# Fitting a helical minibinder to a YjbQ family protein

A charged protein surface is awkward to bind, because its side chains are already well served by water and a partner has to repay the cost of displacing it. This site on a YjbQ family protein mixes acidic and basic residues across a helix, nearby strands and loops, one of which carries a tryptophan. The binder is an 86-residue helical miniprotein.

Every structure and binding outcome here comes from computation, with no experimental measurement behind it.

Target sequence: MKTLTVKTSSREELIDITDEVEKAVRDSGIKNGVCYLYVPHTTAGITINEGADPSVKKDIINALKKIAPYGAGYLHMEGNADSHIKTTLVGSSVNIFIENGNLILGQWQSIFFCEFDGPRTRKIYLKILKEEE

Starting binder sequence: QSLAEEIEEDEEELEILALKIKRLRRMLRQAIREYREAASSGESDEQEIFAKLYRVFLILQRLREVIREFREVRRENEEKMRQASQ

Predicted starting complex, target first:
Amino acid sequence: MKTLTVKTSSREELIDITDEVEKAVRDSGIKNGVCYLYVPHTTAGITINEGADPSVKKDIINALKKIAPYGAGYLHMEGNADSHIKTTLVGSSVNIFIENGNLILGQWQSIFFCEFDGPRTRKIYLKILKEEE
Amino acid sequence: QSLAEEIEEDEEELEILALKIKRLRRMLRQAIREYREAASSGESDEQEIFAKLYRVFLILQRLREVIREFREVRRENEEKMRQASQ
């Protein structure tokens, strides 16, 4: 299992980590299998969405802010309940097939680490399950 | 952090940036194909054609930014390597 470290610079941020994941897959030497990514945080998540147009990640952040506004009278005493909700909506894991040493992503897909309570140094666990030959 | 460790970190970053450039070039080629197909087909309206061209522009901008970043990191790495050889 490999740990990726992501440093975030604002409270809410989508960071394209596709190339870091691709490098980890290439370094593993595994040609066929499944890449599992898991974010072990309650206020940060991971998702796959469009990476070619930067307006898409901005629209996602703005829509999530409308769904779960900061400071909307929540019960959570730490004041970051919106961050927890956004994490639940986005999810904490993705899995991507590996074929012939390549991540199988759609033409416009990127892997986004989603910060909802930054800035922080965050972890992503990466595990590759090798296909039996 | 030692100079040797900084050089290794720069080399890893350059590898990641090179992968990003390769991926953006693939995206750019596909975006250009889709624009040309829409512009030549006569079945797409003007707003759709413009949106496809705008996507080409956005990807090209990102590619230029990443190439600039690659060159900056490479220059800094080369300076560190010269210092390490003294």

Each trial makes one or more substitutions in the best design so far, called the current lead, and is judged against it.

## Helix 1 and the target's helix

Do Glu12→Lys, Glu15→Trp and Ile16→His together give the target a stronger partner than the starting design? No, a far weaker one is predicted. All three original residues lie in the binder's helix 1 and rest against target Lys23, with Ile16 also covering target Asp19 and Glu20. The variant has no reliable placement. Putting a lysine beside Lys23 may be unfavorable, but the three effects cannot be separated, and the starting design stays.

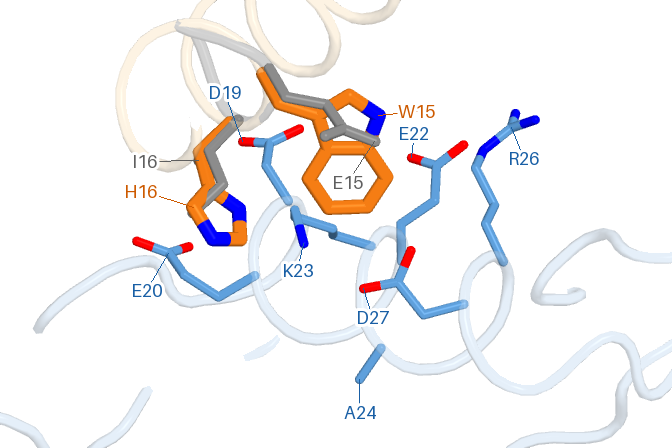
Ile16→His and Glu15→Trp, overlaid on the earlier design's pose near target Asp19, Glu20 and Lys23, with old side chains gray, new ones orange and target residues blue. The close-ups each come from a single predicted structure, whose polar contacts are dashed; some don't hold up in repeat predictions, and the text doesn't count them.

What follows for target engagement from Glu12→Asp, Lys20→Arg and Glu34→Leu? Stronger engagement is predicted. Binder Asp12 keeps the contact with target Lys23. Where Lys20 lay against target Asp19 and made a backbone hydrogen bond with it, Arg20 forms salt bridges with Asp19 and Glu20. Farther along helix 1, Leu34 settles against target Trp108, which Glu34 only grazed. Better charge pairing and added nonpolar contact could both contribute, and all three substitutions enter the current lead.

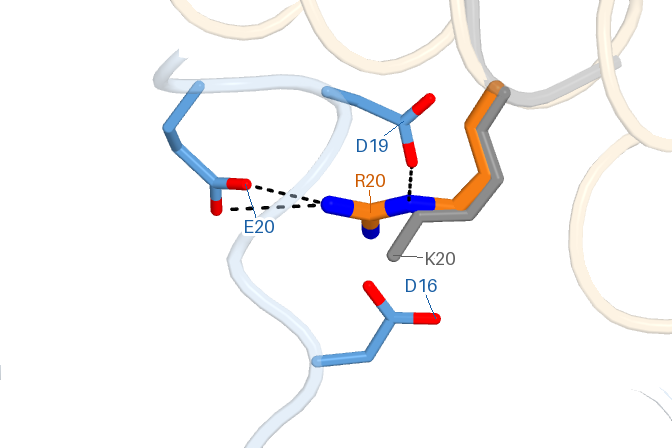
Lys20→Arg, with target Asp16, Asp19 and Glu20.

## Around the target's Trp108

What is the binding verdict on Ala31→Ile? Unfavorable, with weaker binding predicted. This helix 1 position touches target Trp108 as either alanine or isoleucine, so the contacts do not explain the loss. There may be little room for a branched side chain. Ala31 stays.

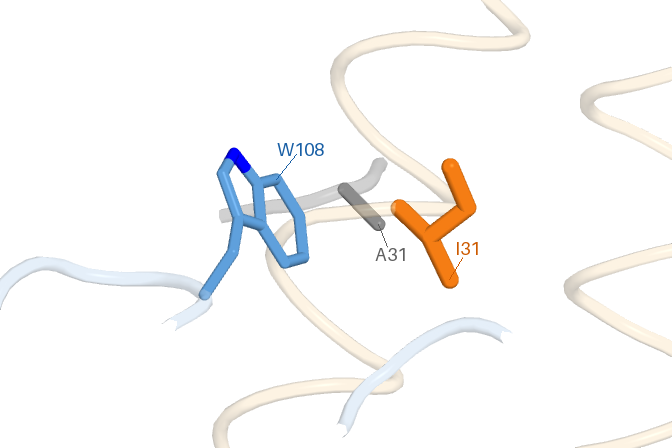
Ala31→Ile, with target Trp108.

Does Gln30→Ile strengthen or weaken the complex? It strengthens the modelled complex. In the current lead, binder Gln30 only brushes target Gln107 and Trp108, whereas isoleucine sits firmly against both. A nonpolar side chain plausibly covers this loop without the cost of stripping water from an amide. Ile30 is carried forward.

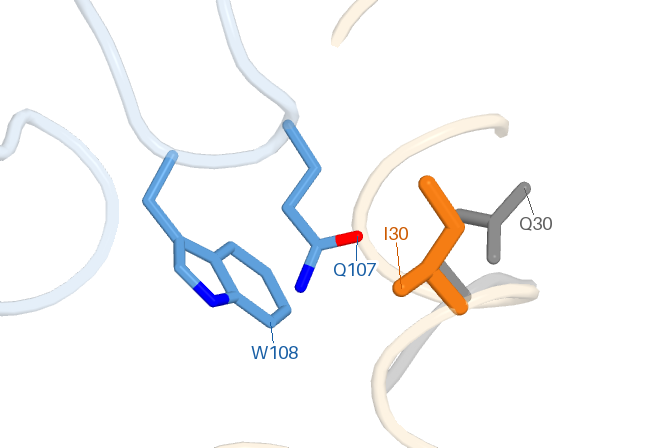
Gln30→Ile, with target Gln107 and Trp108.

## Helix 1 along the charged surface

Would the Arg23→Gln variant outcompete the current lead for the target? No, it is predicted to lose by a wide margin. Binder Arg23 forms salt bridges with target Asp16 and Asp19, lies against Thr18 and hydrogen-bonds to Ser110. With glutamine, no dependable pose emerges. Glutamine can donate hydrogen bonds, but it is shorter and neutral, so this acidic patch probably needs arginine's reach and charge. Arg23 is retained.

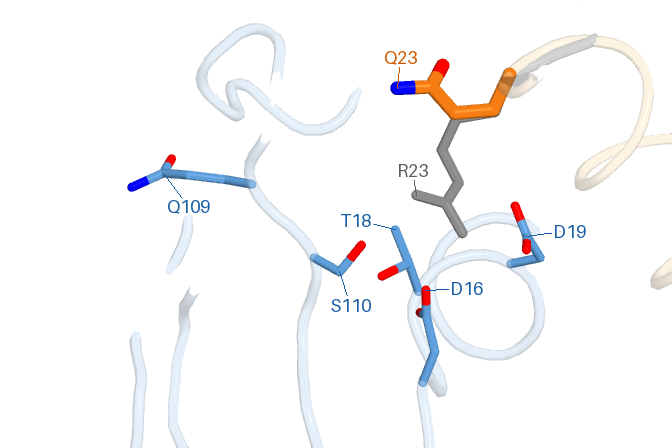
Arg23→Gln, overlaid on the earlier design's pose, with target Asp16, Thr18, Asp19 and Ser110.

Is binding tighter or looser after Glu15→Ala, Leu19→Asn and Arg55→Ile? Much looser, by prediction. In the current lead, binder Glu15 pairs with target Lys23, and Leu19 lies across target Glu22, Lys23 and Arg26. Arg55, in helix 2, bridges to target Glu50 and leans on Trp108. The variant gives up charge on both helices as well as a nonpolar side chain, and its placement becomes uncertain. No single substitution can be blamed, and none is kept.

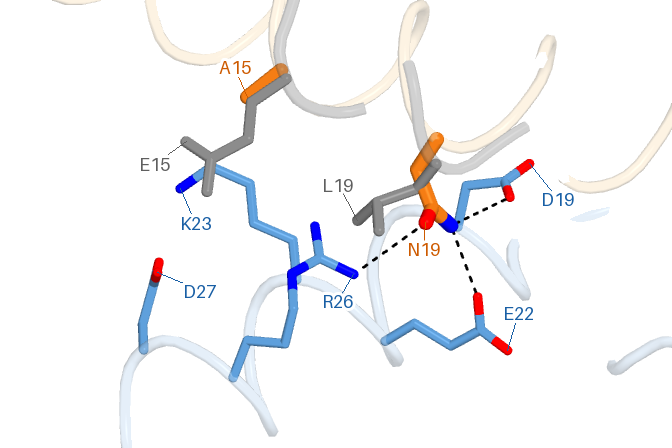
Leu19→Asn and Glu15→Ala, with target Glu22, Lys23, Arg26 and Asp27.

Does Leu19→Trp give the target a stronger partner than the current lead? No, the prediction is a much weaker one. Of the target residues that binder Leu19 covers, tryptophan holds only Arg26, letting go of Glu22 and Lys23. Binder Asp12 also loses its contact and salt bridge with target Lys23. The large ring may keep the two helices from seating closely, and the substitution is dropped.

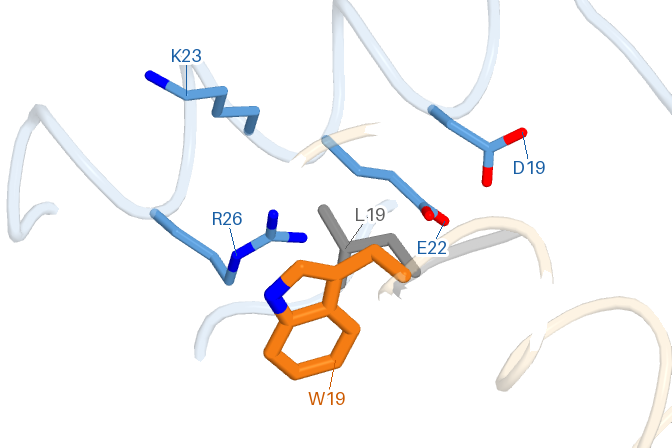
Leu19→Trp, with target Glu22, Lys23 and Arg26.

What does Leu19→Ala do to target engagement? It probably weakens it, according to the model. Alanine loses leucine's contacts and merely skims target Asp19. Binder Glu15 gains a salt bridge with target Arg26, but both it and Asp12 lose theirs with Lys23. Since larger and smaller side chains both do worse, leucine seems well sized for the hydrocarbon stems of these charged target residues. Leu19 remains.

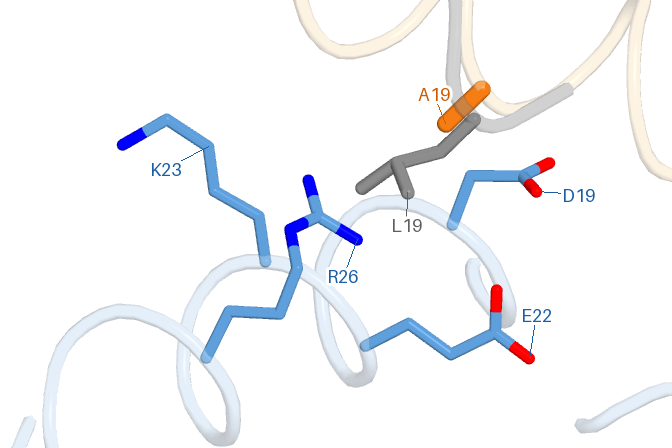
Leu19→Ala, with target Asp19, Glu22, Lys23 and Arg26.

What is the verdict on Ile16→Leu, Arg20→Lys and Arg55→Gln? Strongly unfavorable, with far weaker binding computed. The substitutions reshape the binder's contact with target Asp19, Glu20 and Lys23, shorten the side chain bridging to Asp19 and Glu20, and remove the charge facing Glu50. No trustworthy complex results. Lys20 was compatible with a pose in the starting design, which casts suspicion on the other two without isolating either. The current lead is unchanged.

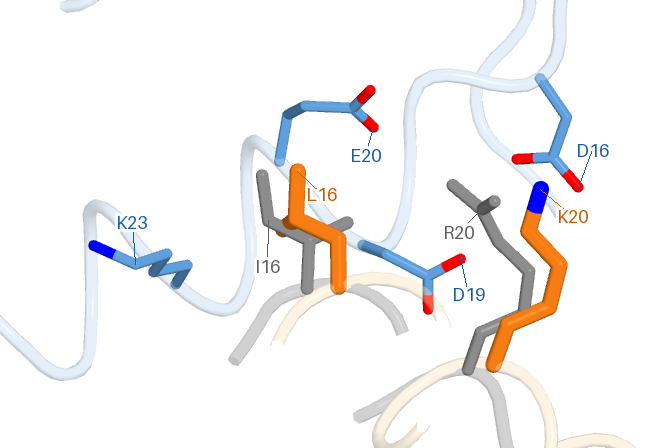
Ile16→Leu and Arg20→Lys, with target Asp19, Glu20 and Lys23.

Does Ile16→Tyr strengthen or weaken the complex? It is predicted to weaken it greatly. Binder Ile16 nestles against target Asp19, Glu20 and Lys23, and with tyrosine the binder has no convincing position on the target. The fit may depend on isoleucine's compact, branched shape, a reading consistent with the earlier combinations containing histidine or leucine here. Ile16 stays.

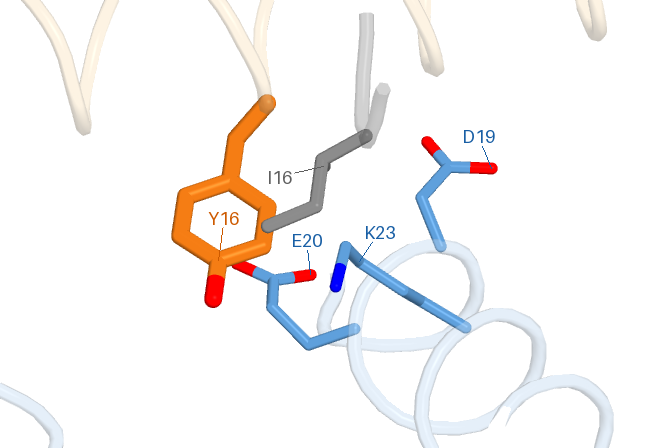
Ile16→Tyr, with target Asp19, Glu20 and Lys23.

Would Glu15→Pro let the binder outcompete the current lead? No, it is expected to fall far behind. Proline still touches target Lys23 but cannot form glutamate's salt bridge. Binder Asp12 also parts from Lys23, and Leu19 from target Glu22. Proline lacks the backbone NH that a helix uses for hydrogen bonding, so local distortion could explain the spreading losses. Escaping the like charge of target Asp27 does not compensate, and Glu15 is kept.

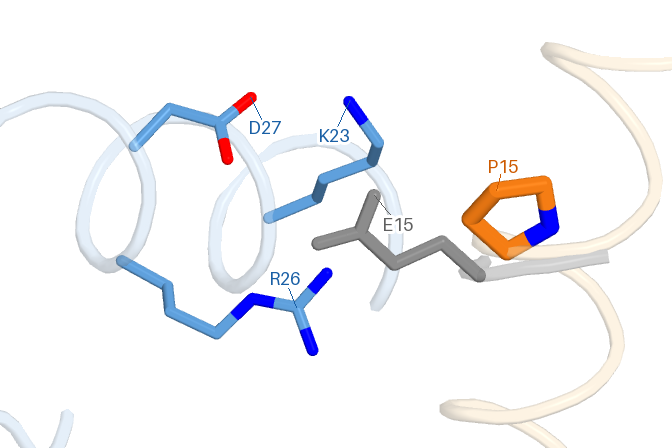
Glu15→Pro, with target Lys23, Arg26 and Asp27.

Tighter or looser binding after Lys22→Tyr? Looser, in the model. Binder Lys22 sits close to the positive charge of target Arg26, and tyrosine removes that possible repulsion while making no lasting contact of its own. The contacts leave the decline unexplained, and the substitution is set aside.

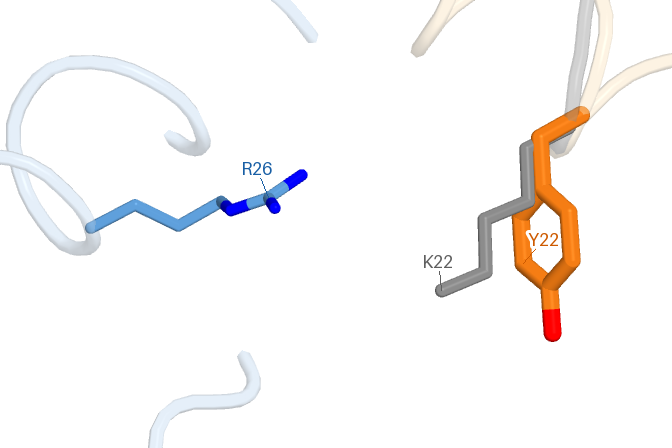
Lys22→Tyr, with target Arg26.

## The target's loops and the helices facing them

Does Leu58→Arg make a stronger partner for the target? No, a weaker one is predicted. Leu58, in the binder's helix 2, rests against target Asp53, and arginine turns that contact into a salt bridge. Meanwhile binder Leu19 loses touch with target Glu22. The new ion pair may be worth little in competition with water, or may shift the binder at the expense of packing elsewhere. Leu58 is retained.

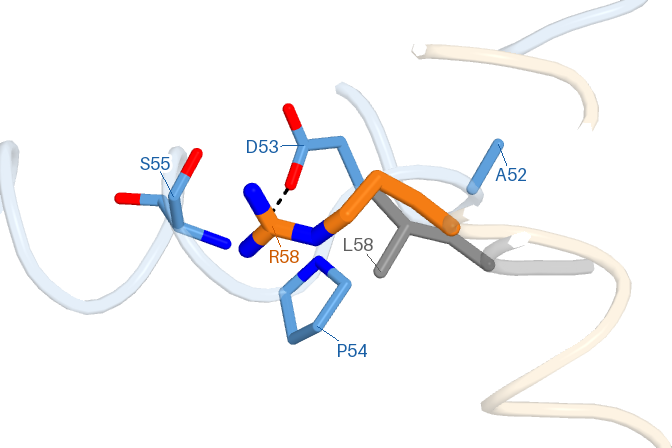
Leu58→Arg, with target Ala52, Asp53 and Pro54.

What is the consequence of Arg55→Glu for target engagement? Far weaker engagement is expected. Binder Arg55 pairs with target Glu50 and lies against Trp108, and reversing its charge leaves no credible pose. Glutamate would face another acid while offering the ring less surface. The earlier combinations with neutral isoleucine or glutamine here also fared very poorly, which fits a need for arginine itself. Arg55 stays.

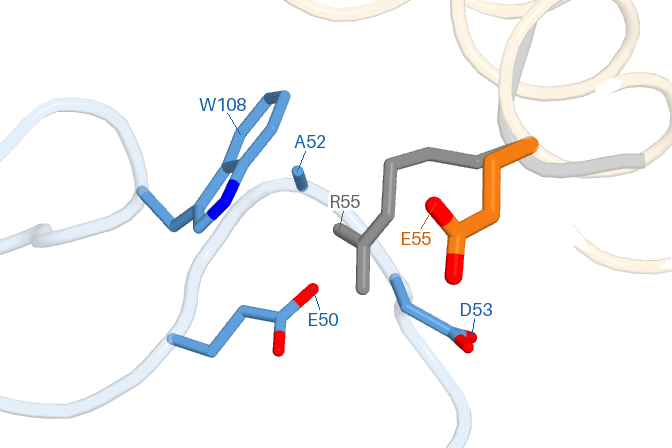
Arg55→Glu, overlaid on the earlier design's pose, with target Glu50, Asp53 and Trp108.

How does Ala31→Arg fare for binding? Very unfavorably, with much weaker binding predicted. Binder Ala31 has only a light contact with target Trp108 in the current lead, yet arginine leaves the docking unresolved. Taken with the isoleucine result, this suggests the position is valuable for being small. Alanine remains.

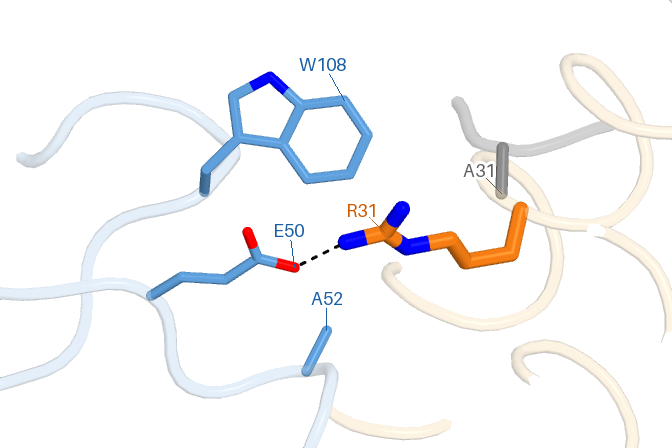
Ala31→Arg, with target Glu50, Ala52 and Trp108.

Does Met27→Trp strengthen or weaken the complex? The prediction is that it strengthens it. Met27, in the binder's helix 1, contacts only target Trp108. Tryptophan keeps that contact, extends to target Gly51 and Ala52, and hydrogen-bonds to the backbone of Gln107. Its broad ring, with an NH donor, appears well suited to spanning the two loops. Although binder Ile59 loses its packing against target Ala52, Trp27 joins the current lead.

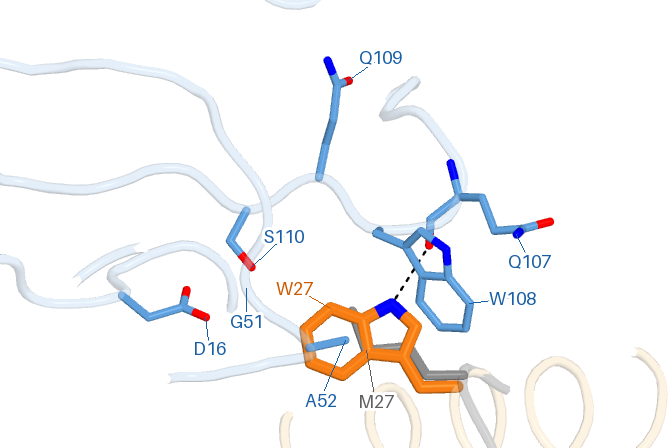
Met27→Trp, with target Gly51, Ala52, Gln107 and Trp108.

## The margins of the interface

Would the Lys22→Ala variant outcompete the current lead? Plausibly not, as the two are predicted to be evenly matched. Alanine removes the binder's positive charge near target Arg26 and makes no persistent contact. Neither this substitution nor tyrosine brings a gain, so the apparent repulsion probably costs little. Lys22 is left in place.

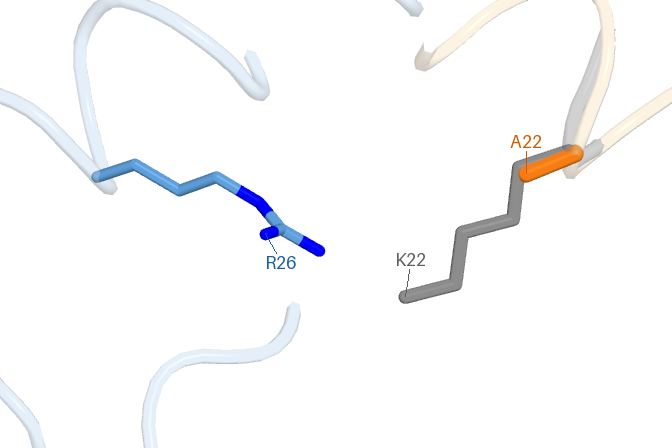
Lys22→Ala, with target Arg26.

Is binding tighter or looser with Glu15→Asp, Ala31→Asn and Ile49→Val? The computed binding is much looser. Binder Asp15 forms a salt bridge with target Lys23, which Glu15 only touches in the current lead. Position 49, in helix 2, has no stable target contact either way. Asn31 presses against target Trp108 and binder Leu34 gains contact with it, but binder Trp27 and Arg55 both lose that ring, with Arg55 now touching target Asp53. Crowding by asparagine would fit the other results at position 31, though this trial cannot isolate it. All three substitutions are discarded.

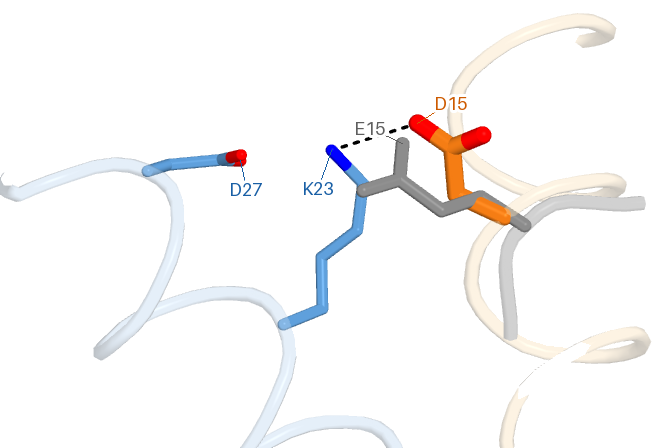
Glu15→Asp, with target Lys23 and Asp27.

Do Ala51→Ile, Leu58→Ser and Ile59→Asn give the target a stronger partner? No, the modelled partner is weaker. All three lie in the binder's helix 2, and position 51 makes no regular target contact before or after. Leu58's faint contacts with target Asp53 and Pro54 shrink to Pro54 alone, and Ile59's with Ala52 and Trp108 shrink to Ala52. Binder Arg55 leaves Trp108 and gains a salt bridge with target Asp53, while binder Leu19 trades target Arg26 for Asp19. These peripheral residues may together help position the main contacts, and the current lead stands.

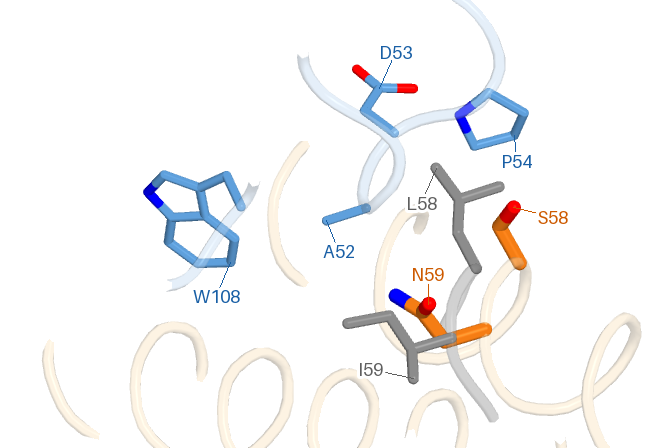
Leu58→Ser and Ile59→Asn, with target Ala52, Asp53, Pro54 and Trp108.

## What this target asks of a binder

The best design overall carries Glu12→Asp, Lys20→Arg, Met27→Trp, Gln30→Ile and Glu34→Leu. It is predicted to bind far better than the starting design, with a confidently modelled interface.

Final binder sequence: QSLAEEIEEDEDELEILALRIKRLRRWLRIAIRLYREAASSGESDEQEIFAKLYRVFLILQRLREVIREFREVRRENEEKMRQASQ

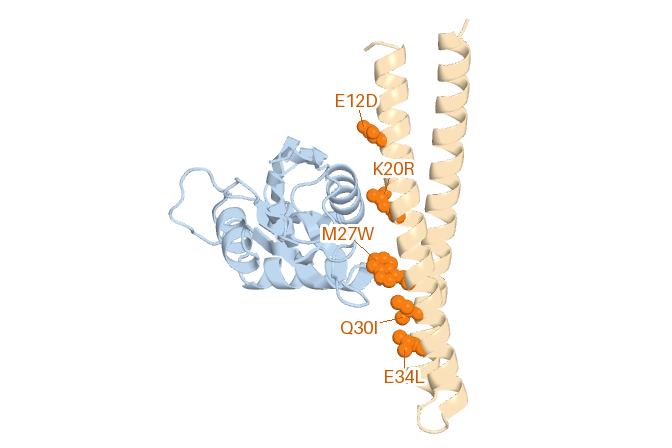
The whole final complex, with the target pale blue, the binder pale orange and side chains that differ from the start shown as orange spheres.

The predictions favor arginines facing the target's acids: binder Arg23 at Asp16 and Asp19, and binder Arg55 at Glu50. Binder Arg20 bridges to target Asp19 and Glu20, and binder Asp12 to target Lys23, though their benefit appears only in combination with Leu34.

Along the target's helix, the predictions favor medium-sized aliphatic side chains, binder Ile16 and Leu19, with Glu15 beside target Lys23. Around target Trp108, they favor tryptophan at binder position 27, isoleucine at 30 and a small alanine at 31.

They argue against large aromatics at binder positions 16 and 19, shrinking 19, proline at 15, enlarging 31, and taking the positive charge from 23 or 55. Removing the like charge at binder position 22 brings no predicted gain, and new salt bridges, such as the one from position 58, do not pay when packing is lost elsewhere.